Side-chain changes in a nanobody against a Listeria transcriptional regulator

The target was a transcriptional regulator from Listeria monocytogenes, possibly a single domain of the full protein.

Target sequence: NIRIDFSIHTLPIKVTILSTISNETAVFDFMRYFSSYYNLEILNQVDPVVDLYISDFSVSPEVLTSLRINQPIIYVNTRWLESDYVKINDNLAKIARKKFIANKKD

The binder was a nanobody (VHH) of 113 residues.

Starting sequence: QVQLQESGGGLVQAGGSLRLSCAASGNSESLALLGWYRQAPGKEREFVAAIIIGGVTAYADSVKGRFTISRDNAKNTVYLQMNSLKPEDTAVYYCASILYDYWGQGTQVTVSS

Predicted complex (target, then binder):
């Protein structure tokens, strides 16, 4: 249970959302749905510290390399469906578990 | 079909500023990720900056803090504000529709010492 480990609450998951519509709207919906379950920080740029990218448009491996995106990226519909929320949650949970485990070994 | 037209290049002294513009046309998907690359003589084309239609930006380490990319979605125009210019910034600058590998003709930027 992540609520017991003091280090978990200090390790935000850093997310960048790549939206073809309004980044403001996509960020709002994301935070509204997930912020009660995860410690989240939204970044407004591509950066090596990002833990997860969520994109509503396809990005080829060549473009990912050009942008120096080596972190996980998941693809969602422009209007997020229930399956998109499940996919996002699965990835956030994996990252949260990794941060919890890494923090305990410190 | 994507059309990209750069403007604003020129000769400037080191420490100076220049603003590049790229007028773009195409569907929203083809214009979702626009950016700038540059190529100096004898070197490979290198990434400079990119911006998505939603406003998220990316910069090469060599220009971060000095260059600012922006876009006007109403005009489908992308700008590159280049401050604190150095001779090393001398290159042909290309506007690109990065997802679809479309390129403009390029605009020359020359920074004299």
């Amino acid at each position: 249970n992540i609520r017991i480990d003091f280090s978990i609450h200090t390790l935000p998951i850093k997310v960048t959302i790549l939206s073809t519509i309004s980044n403001e709207t996509a960020v709002f919906d994301f935070m509204r749905y997930f912020s009660s379950y995860y410690n989240l920080e939204i970044l407004n740029q591509v950066d090596p510290v990002v833990d997860l990218y969520i994109s509503d448009f396809s990005v080829s491996p060549e473009v990912l390399t050009s942008l120096r995106i080596n972190q996980p990226i998941i693809y969602v519909n422009t209007r997020w469906l229930e399956s998109d929320y499940v996919k996002i949650n699965d990835n956030l949970a994996k990252i949260a578990r990794k941060k919890f485990i890494a923090n305990k070994k410190d | 079909q994507v059309q990209l037209q750069e403007s604003g290049g020129g000769l400037v002294q080191a420490g100076g500023s220049l603003r590049l513009s790229c007028a773009a046309s195409g569907n929203s998907e083809s214009l979702a990720l626009l950016g700038w690359y540059r190529q100096a003589p004898g070197k490979e084309r290198e990434f400079v900056a990119a911006i998505i239609i939603g406003g998220v930006t990316a910069y090469a380490d060599s220009v971060k803090g000095r260059f600012t990319i922006s876009r006007d979605n109403a005009k489908n125009t992308v700008y590159l504000q280049m401050n604190s210019l150095k001779p090393e910034d001398t290159a042909v600058y290309y506007c690109a529709s990065i997802l679809y590998d479309y390129w403009g003709q390029g605009t020359q930027v020359t920074v004299s010492s």

The target site took in a strand (Thr16 to Leu18), the loop after it (Ser19 to Ser22) and helical Asn23. It also included loop residues Asn44 to Asp47, Phe57, Ser58 and Arg68, and helical Val63, Ser66 and Leu67.

All structures and binding effects described here were computed, and none was measured. Residues are numbered sequentially along each chain, not by an antibody scheme. Every change was made in the binder, and each mutant was compared with its parent, the best design up to that point. The first parent was the starting nanobody, which could not be placed reliably on the target.

Mutant 1. Ile98 in CDR3 was changed to Tyr. With the parent's position uncertain, the isoleucine had no known partner. The change was predicted to be harmless, though no real help, and was not kept. The tyrosine lay against target Val63, but this nonpolar contact apparently added little.

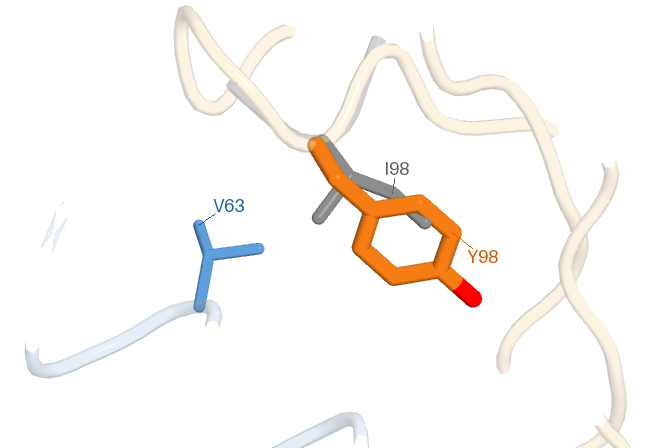
Ile98 to Tyr near target Val63, with the old side chain gray, the new one orange and target residues blue. Throughout, dashed lines are the polar contacts of just the one model drawn; some don't hold up in repeat predictions, and the text doesn't count them.

Mutant 2. Ala58 in CDR2, also without assignable contacts, was changed to Ser. Predicted binding stayed about the same, and the parent was retained. The added hydroxyl left the nanobody's placement unresolved.

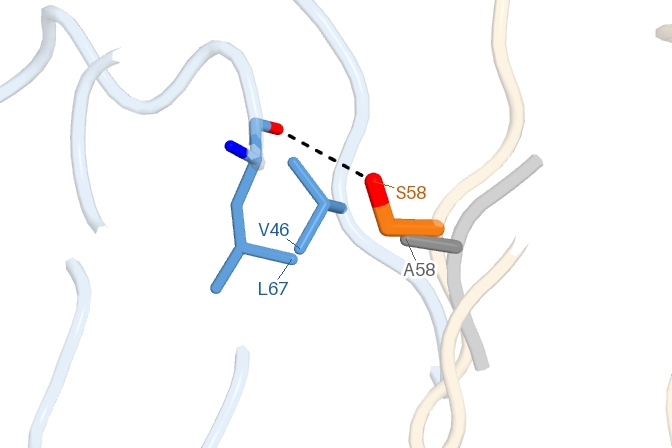
Ala58 to Ser, with target Val46 and Leu67.

Mutant 3. Val56 in CDR2, whose partners were likewise unknown, was changed to Asp. This mutant was predicted to bind worse and was dropped. It had no dependable pose either, so contacts could not explain the cost of trading a nonpolar group for a charge.

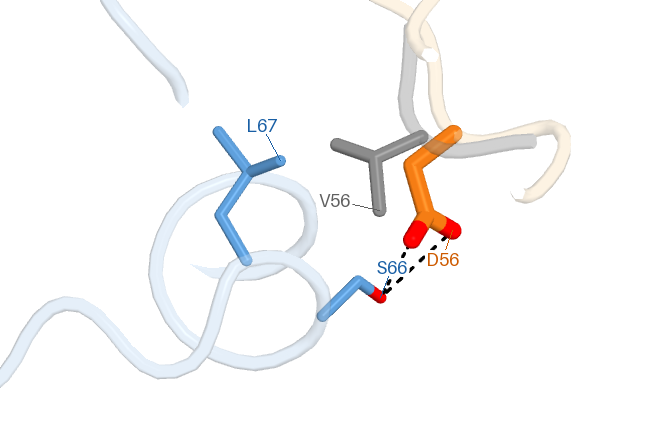
Val56 to Asp, with target Ser66 and Leu67 and the old binder overlaid on the new pose.

Mutant 4. The same Val56 was changed to Leu, which is longer and branches farther from the backbone. The change was computed to be unfavorable, and valine stayed. Placement remained uncertain, but nonpolar character alone seemed insufficient here.

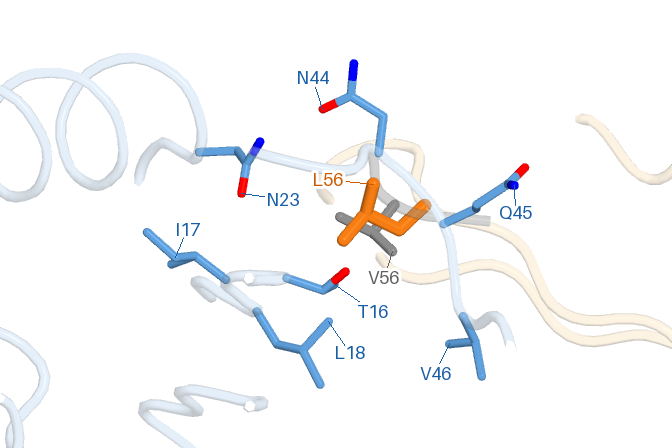
Val56 to Leu, with target Thr16, Leu18, Asn44 and Gln45.

Mutant 5. Gly54 in CDR2, with no side chain and no established contact, was changed to Asn. The mutant was predicted to bind far better and became the parent. The nanobody now took a definite position, with Asn54 hydrogen-bonded to the backbone of target Ile17 and resting against Ser19. A short amide can pair with exposed backbone groups, and this probably anchored CDR2 at the end of the target strand.

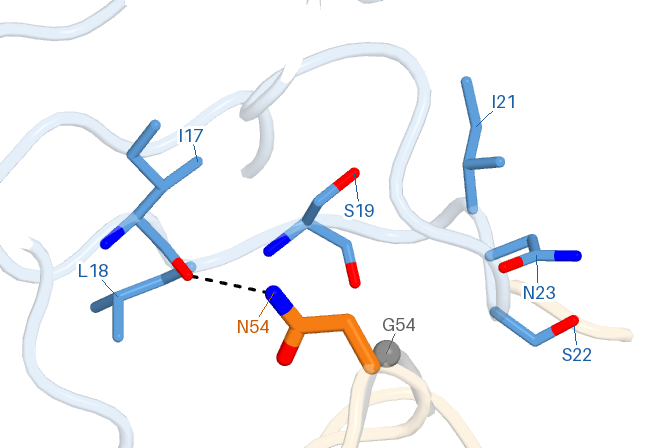
Gly54 to Asn, with target Ile17, Ser19 and Asn23.

Mutant 6. Ile53 in CDR2, which leaned on target Thr20, was changed to Asn. The change was predicted to be harmful and was discarded. Asn53 still touched Thr20 and even added a hydrogen bond to its backbone, so the contacts did not account for the loss. A short polar side chain may have covered the threonine less well.

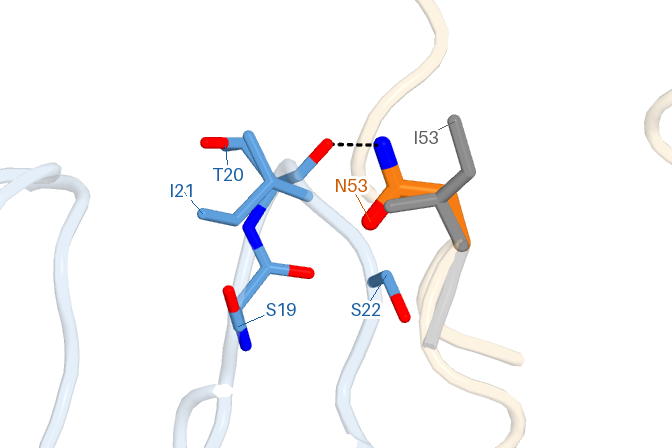
Ile53 to Asn, with target Ser19 to Ser22.

Mutant 7. Val56 was changed to Leu, together with Leu99 to Phe in CDR3. In the parent, Val56 nestled among target Thr16, Leu18, Asn44 and Gln45, while Leu99 met target Phe57. The pair was computed to be strongly unfavorable and was rejected. No reliable pose survived. Both side chains had grown, so either could have crowded the interface, although Leu56 had already been unfavorable alone in the starting design.

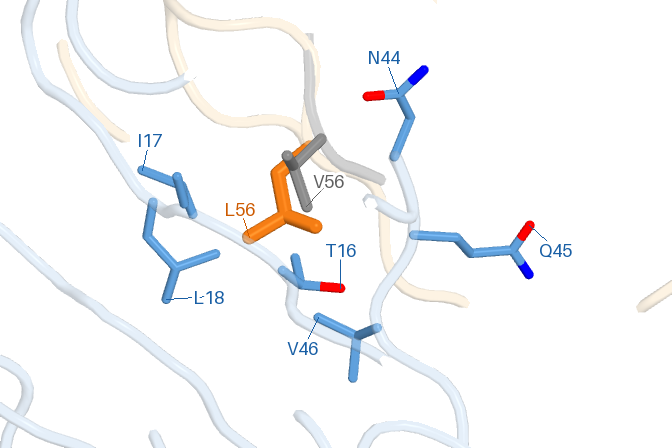
Val56 to Leu overlaid on the parent's pose, with target Thr16, Leu18, Asn44 and Gln45.

Mutant 8. Leu99, the neighbor of target Phe57, was changed by itself to Tyr. Much worse binding was predicted, and leucine was retained. The complex became ill-defined. Aromatic rings often stack well, but this spot may have suited leucine's particular shape more than a rigid ring with a hydroxyl.

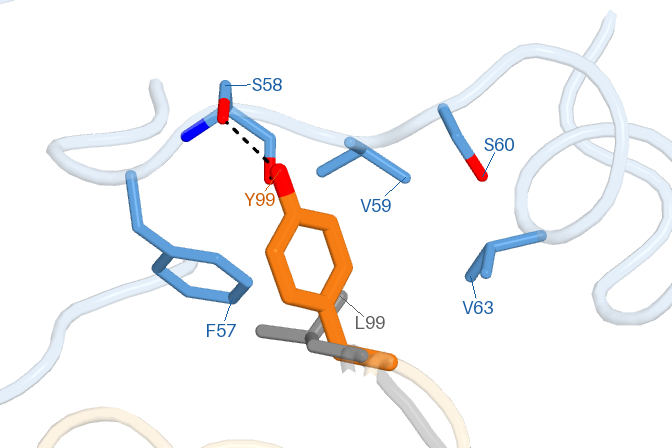
Leu99 to Tyr, with target Phe57, Ser58 and Val63.

Mutant 9. Gly55 in CDR2 was changed to Ile, and Leu99 to Ile. The glycine had only grazed target Asn44, and the leucine lay against target Phe57. Together the changes were predicted to be very harmful, and neither was kept. The model no longer settled on a position. Isoleucine could have strained the CDR2 turn or fitted Phe57 poorly, and the two effects could not be separated.

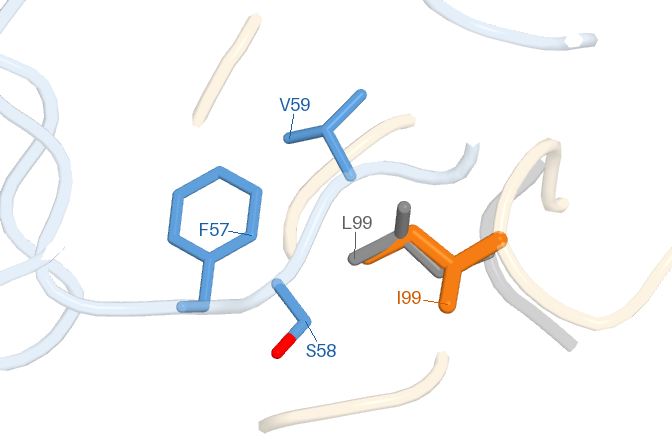
Leu99 to Ile, with target Phe57, Ser58 and Val59.

Mutant 10. Val56 was changed to Ala, trimming the side chain that sat between target Thr16 and Leu18 on the strand and Asn44 and Gln45 on the loop. This mutant was predicted to bind far worse and was set aside. Its pose was uncertain. With smaller, longer and charged replacements all unfavorable, valine's compact branch probably matched this space closely.

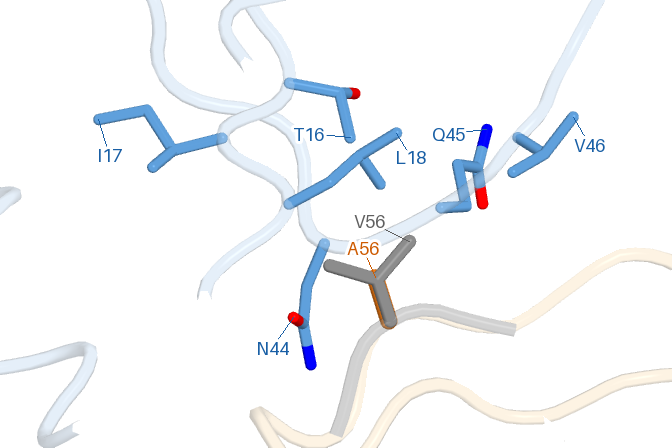
Val56 to Ala, with target Thr16, Leu18, Asn44 and Gln45.

Mutant 11. Asn54 was changed to Asp, and Leu99 to Pro. The asparagine had bonded to the target Ile17 backbone and touched Ser19, and the leucine had contacted target Phe57. The combination was computed to be highly unfavorable, so the parent stood. No trustworthy arrangement emerged. Aspartate lacks the amide's hydrogen-bond donor and proline restricts the backbone, so either might have been responsible.

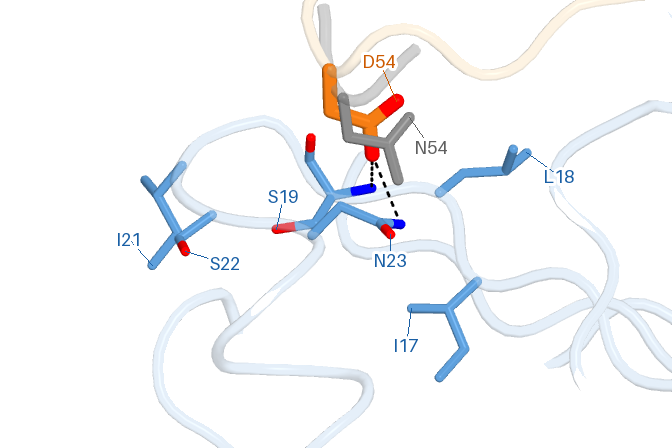
Asn54 to Asp, with target Ile17, Ser19 and Asn23.

Mutant 12. Two CDR2 residues were changed, Ile52 to Asn and Ala58 to Glu. Ile52 had touched target Leu18 and Phe57, and Ala58 had touched target Val46. Predicted binding was much worse, and the pair was dropped. The nanobody lost its defined placement. Both changes put polar groups against nonpolar target residues, a plausible cost that could not be assigned to either alone.

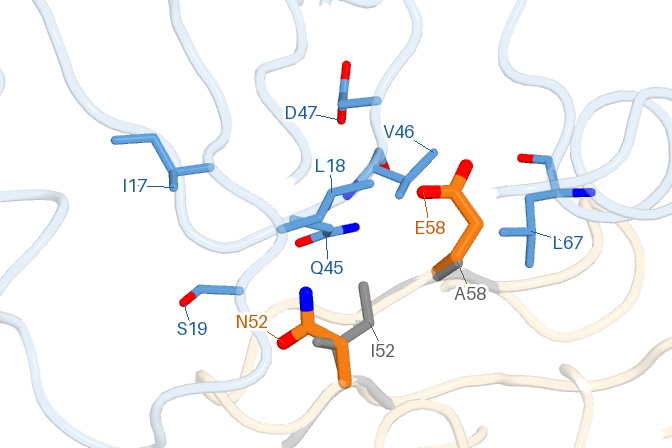
Ile52 to Asn and Ala58 to Glu overlaid on the parent's pose, with target Leu18, Val46 and Leu67.

Mutant 13. Asn54, which engaged target Ile17 and Ser19, was changed to Trp. The change was predicted to be harmful and was not carried forward. Trp54 spread over target Thr20, Ile21, Ser22 and Asn23 and hydrogen-bonded to the backbone of Thr20 and Ile21. This broader contact apparently did not make up for losing the bond to Ile17.

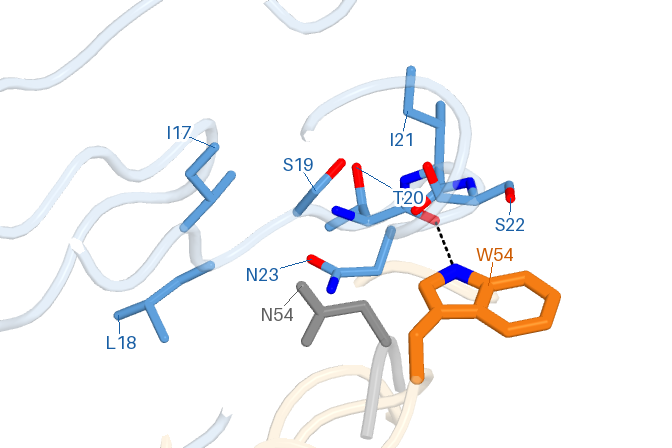
Asn54 to Trp, with target Ile17 to Asn23.

Mutant 14. Ser28 in CDR1 was changed to Thr, and Ile53 to Arg. Ser28 had no consistent target contact, while Ile53 rested on target Thr20. The mutant was predicted to bind much better and became the parent. Thr28 just brushed Thr20, and Arg53 lay against that residue and hydrogen-bonded to its backbone. Binder Asn54 also gained a backbone-to-backbone bond with target Ser19, along with a hydrogen bond and close contact to Asn23. The loop seemed better seated, but neither change was tested alone. Since Asn53 had also bonded to the Thr20 backbone, that bond was unlikely to be the whole explanation.

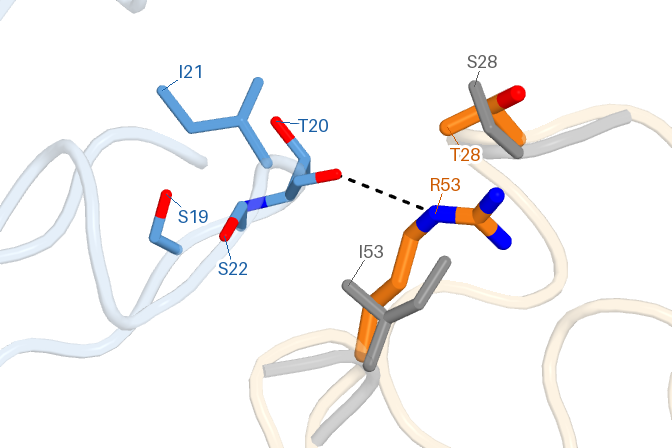
Ile53 to Arg and Ser28 to Thr, with target Ser19 to Ser22.

Mutant 15. Asn54, now hydrogen-bonded to target Ile17, Ser19 and Asn23, was changed to Ile. This was computed to be very unfavorable, and asparagine stayed. The pose could no longer be resolved. Isoleucine is similar in size but cannot form side-chain hydrogen bonds, which probably left polar target groups without a partner.

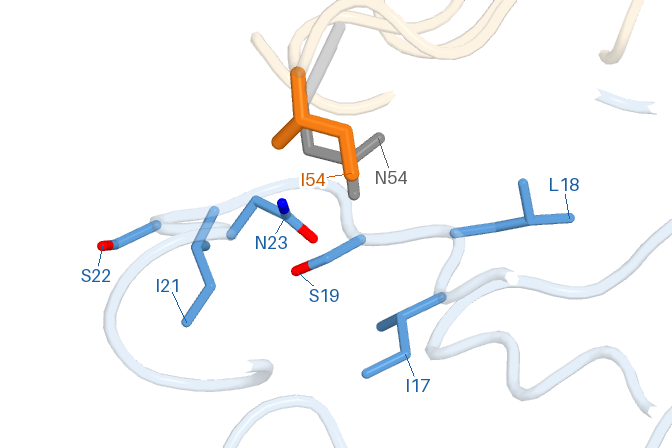
Asn54 to Ile, with target Ile17, Ser19 and Asn23.

Mutant 16. Ala32 in CDR1, in only faint contact with target Thr20, was changed to Ile. The change was predicted to be helpful, and this mutant became the parent. Ile32 fitted against both Thr20 and Phe57 of the target, although binder Ile52 lost its contact with target Leu18. The larger nonpolar side chain likely filled space that alanine had left open.

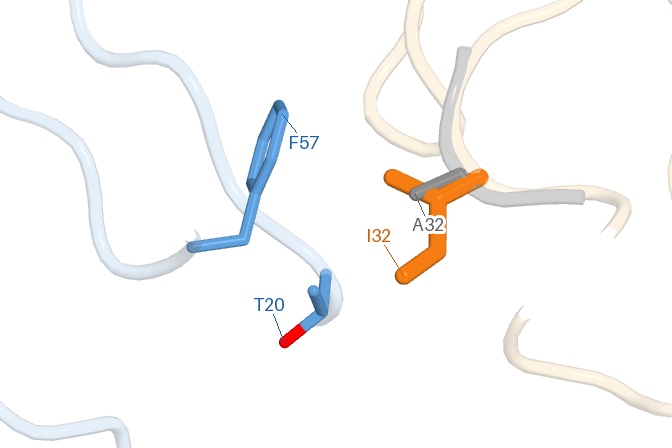
Ala32 to Ile, with target Thr20 and Phe57.

Mutant 17. Asn54 was changed to Glu, and Leu99 to Tyr. The former had bonded to target Ile17, Ser19 and Asn23, and the latter had adjoined target Phe57. The mutant was predicted to bind far worse and was discarded. It had no dependable placement. Tyr99 alone had been very unfavorable in an earlier parent, so the glutamate's share remained unknown.

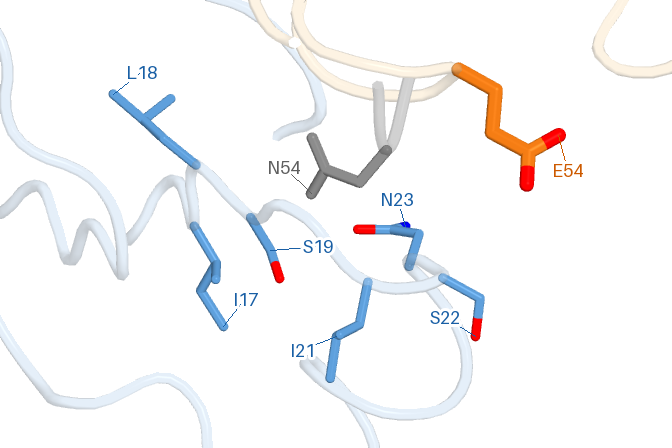
Asn54 to Glu overlaid on the parent's pose, with target Ile17, Ser19 and Asn23.

Mutant 18. Asn54, with the same partners, was changed to Gln, which carries its amide one carbon farther out. The change was predicted to be very harmful and was not kept. Gln54 touched target Asn23 but lost the hydrogen bonds to Ile17, Ser19 and Asn23, and binder Val56 parted from target Thr16. Elsewhere, binder Tyr37 hydrogen-bonded to target Ser66, binder Phe47 touched that serine, and Ile52 regained target Leu18. The extra length apparently shifted the nanobody, and the new contacts did not compensate.

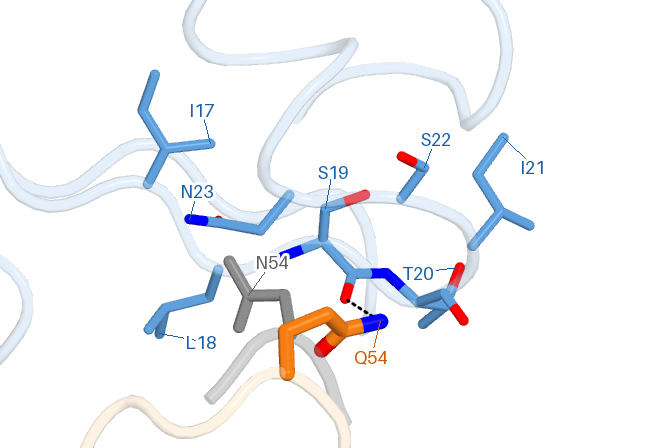
Asn54 to Gln, with target Ile17 to Asn23.

Mutant 19. Asn54 was changed to Asp, and Val56 to Thr. Asn54 had bonded to target Ile17, Ser19 and Asn23, and Val56 had sat among target Thr16, Leu18, Asn44 and Gln45. The pair was computed to be strongly unfavorable, and the parent was retained. Its placement was unreliable. Both changes preserved shape while altering polarity, suggesting that shape was not enough at one position or both.

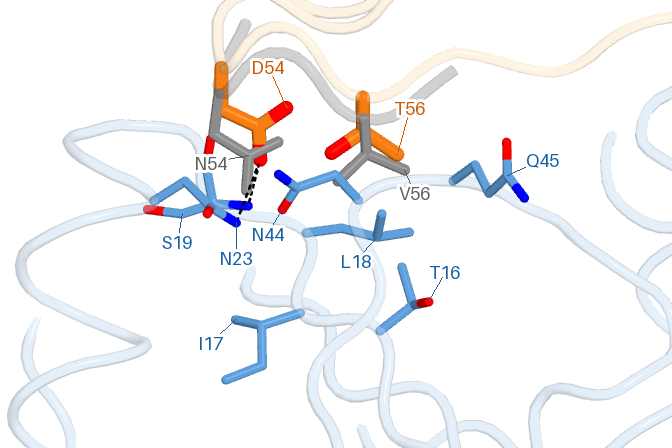
Val56 to Thr and Asn54 to Asp, with target Thr16 to Ser19, Asn23, Asn44 and Gln45.

The best design overall was mutant 16, which carried Ser28 to Thr, Ala32 to Ile, Ile53 to Arg and Gly54 to Asn. It had a confidently modelled interface and was predicted to bind far better than the starting nanobody.

Final sequence: QVQLQESGGGLVQAGGSLRLSCAASGNTESLILLGWYRQAPGKEREFVAAIIRNGVTAYADSVKGRFTISRDNAKNTVYLQMNSLKPEDTAVYYCASILYDYWGQGTQVTVSS

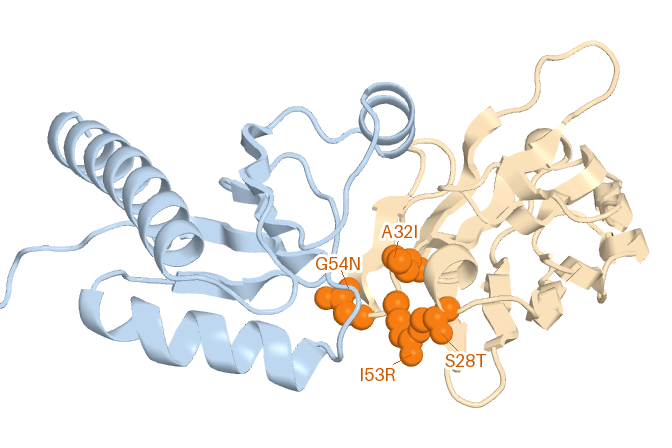
The final complex, with the target pale blue, the binder pale orange and side chains that differ from the start as orange spheres.

The predictions favored an interface centered on CDR2. Binder position 54 called for asparagine, whose short amide reached the target Ile17 backbone and Asn23 while its own backbone paired with Ser19. Position 56 called for valine, between the target strand and Asn44 and Gln45. Arg53 against target Thr20 was favored in combination with Thr28.

Around target Phe57, the predictions favored aliphatic side chains: Ile32, Ile52 and Leu99, with the evidence for Ile52 coming only from a double change. Binder Ala58, Phe47 and Ile98 covered target Val46, Leu67 and Val63, respectively. Left unchanged throughout, binder Thr57 paired its backbone with target Asn44 and Val46, and framework Asp61 and Lys64 formed salt bridges with target Arg68 and Asp47, respectively.

The predictions argued against longer, bulkier or nonpolar replacements for Asn54, against resizing or charging Val56, and against Asn53 or Tyr99. Acidic residues at 54 and other replacements at 99 were unfavorable only as parts of double changes. Overall, the models favored a precise fit to the target's exposed backbone, with snug nonpolar packing beside it, over simply adding contacts.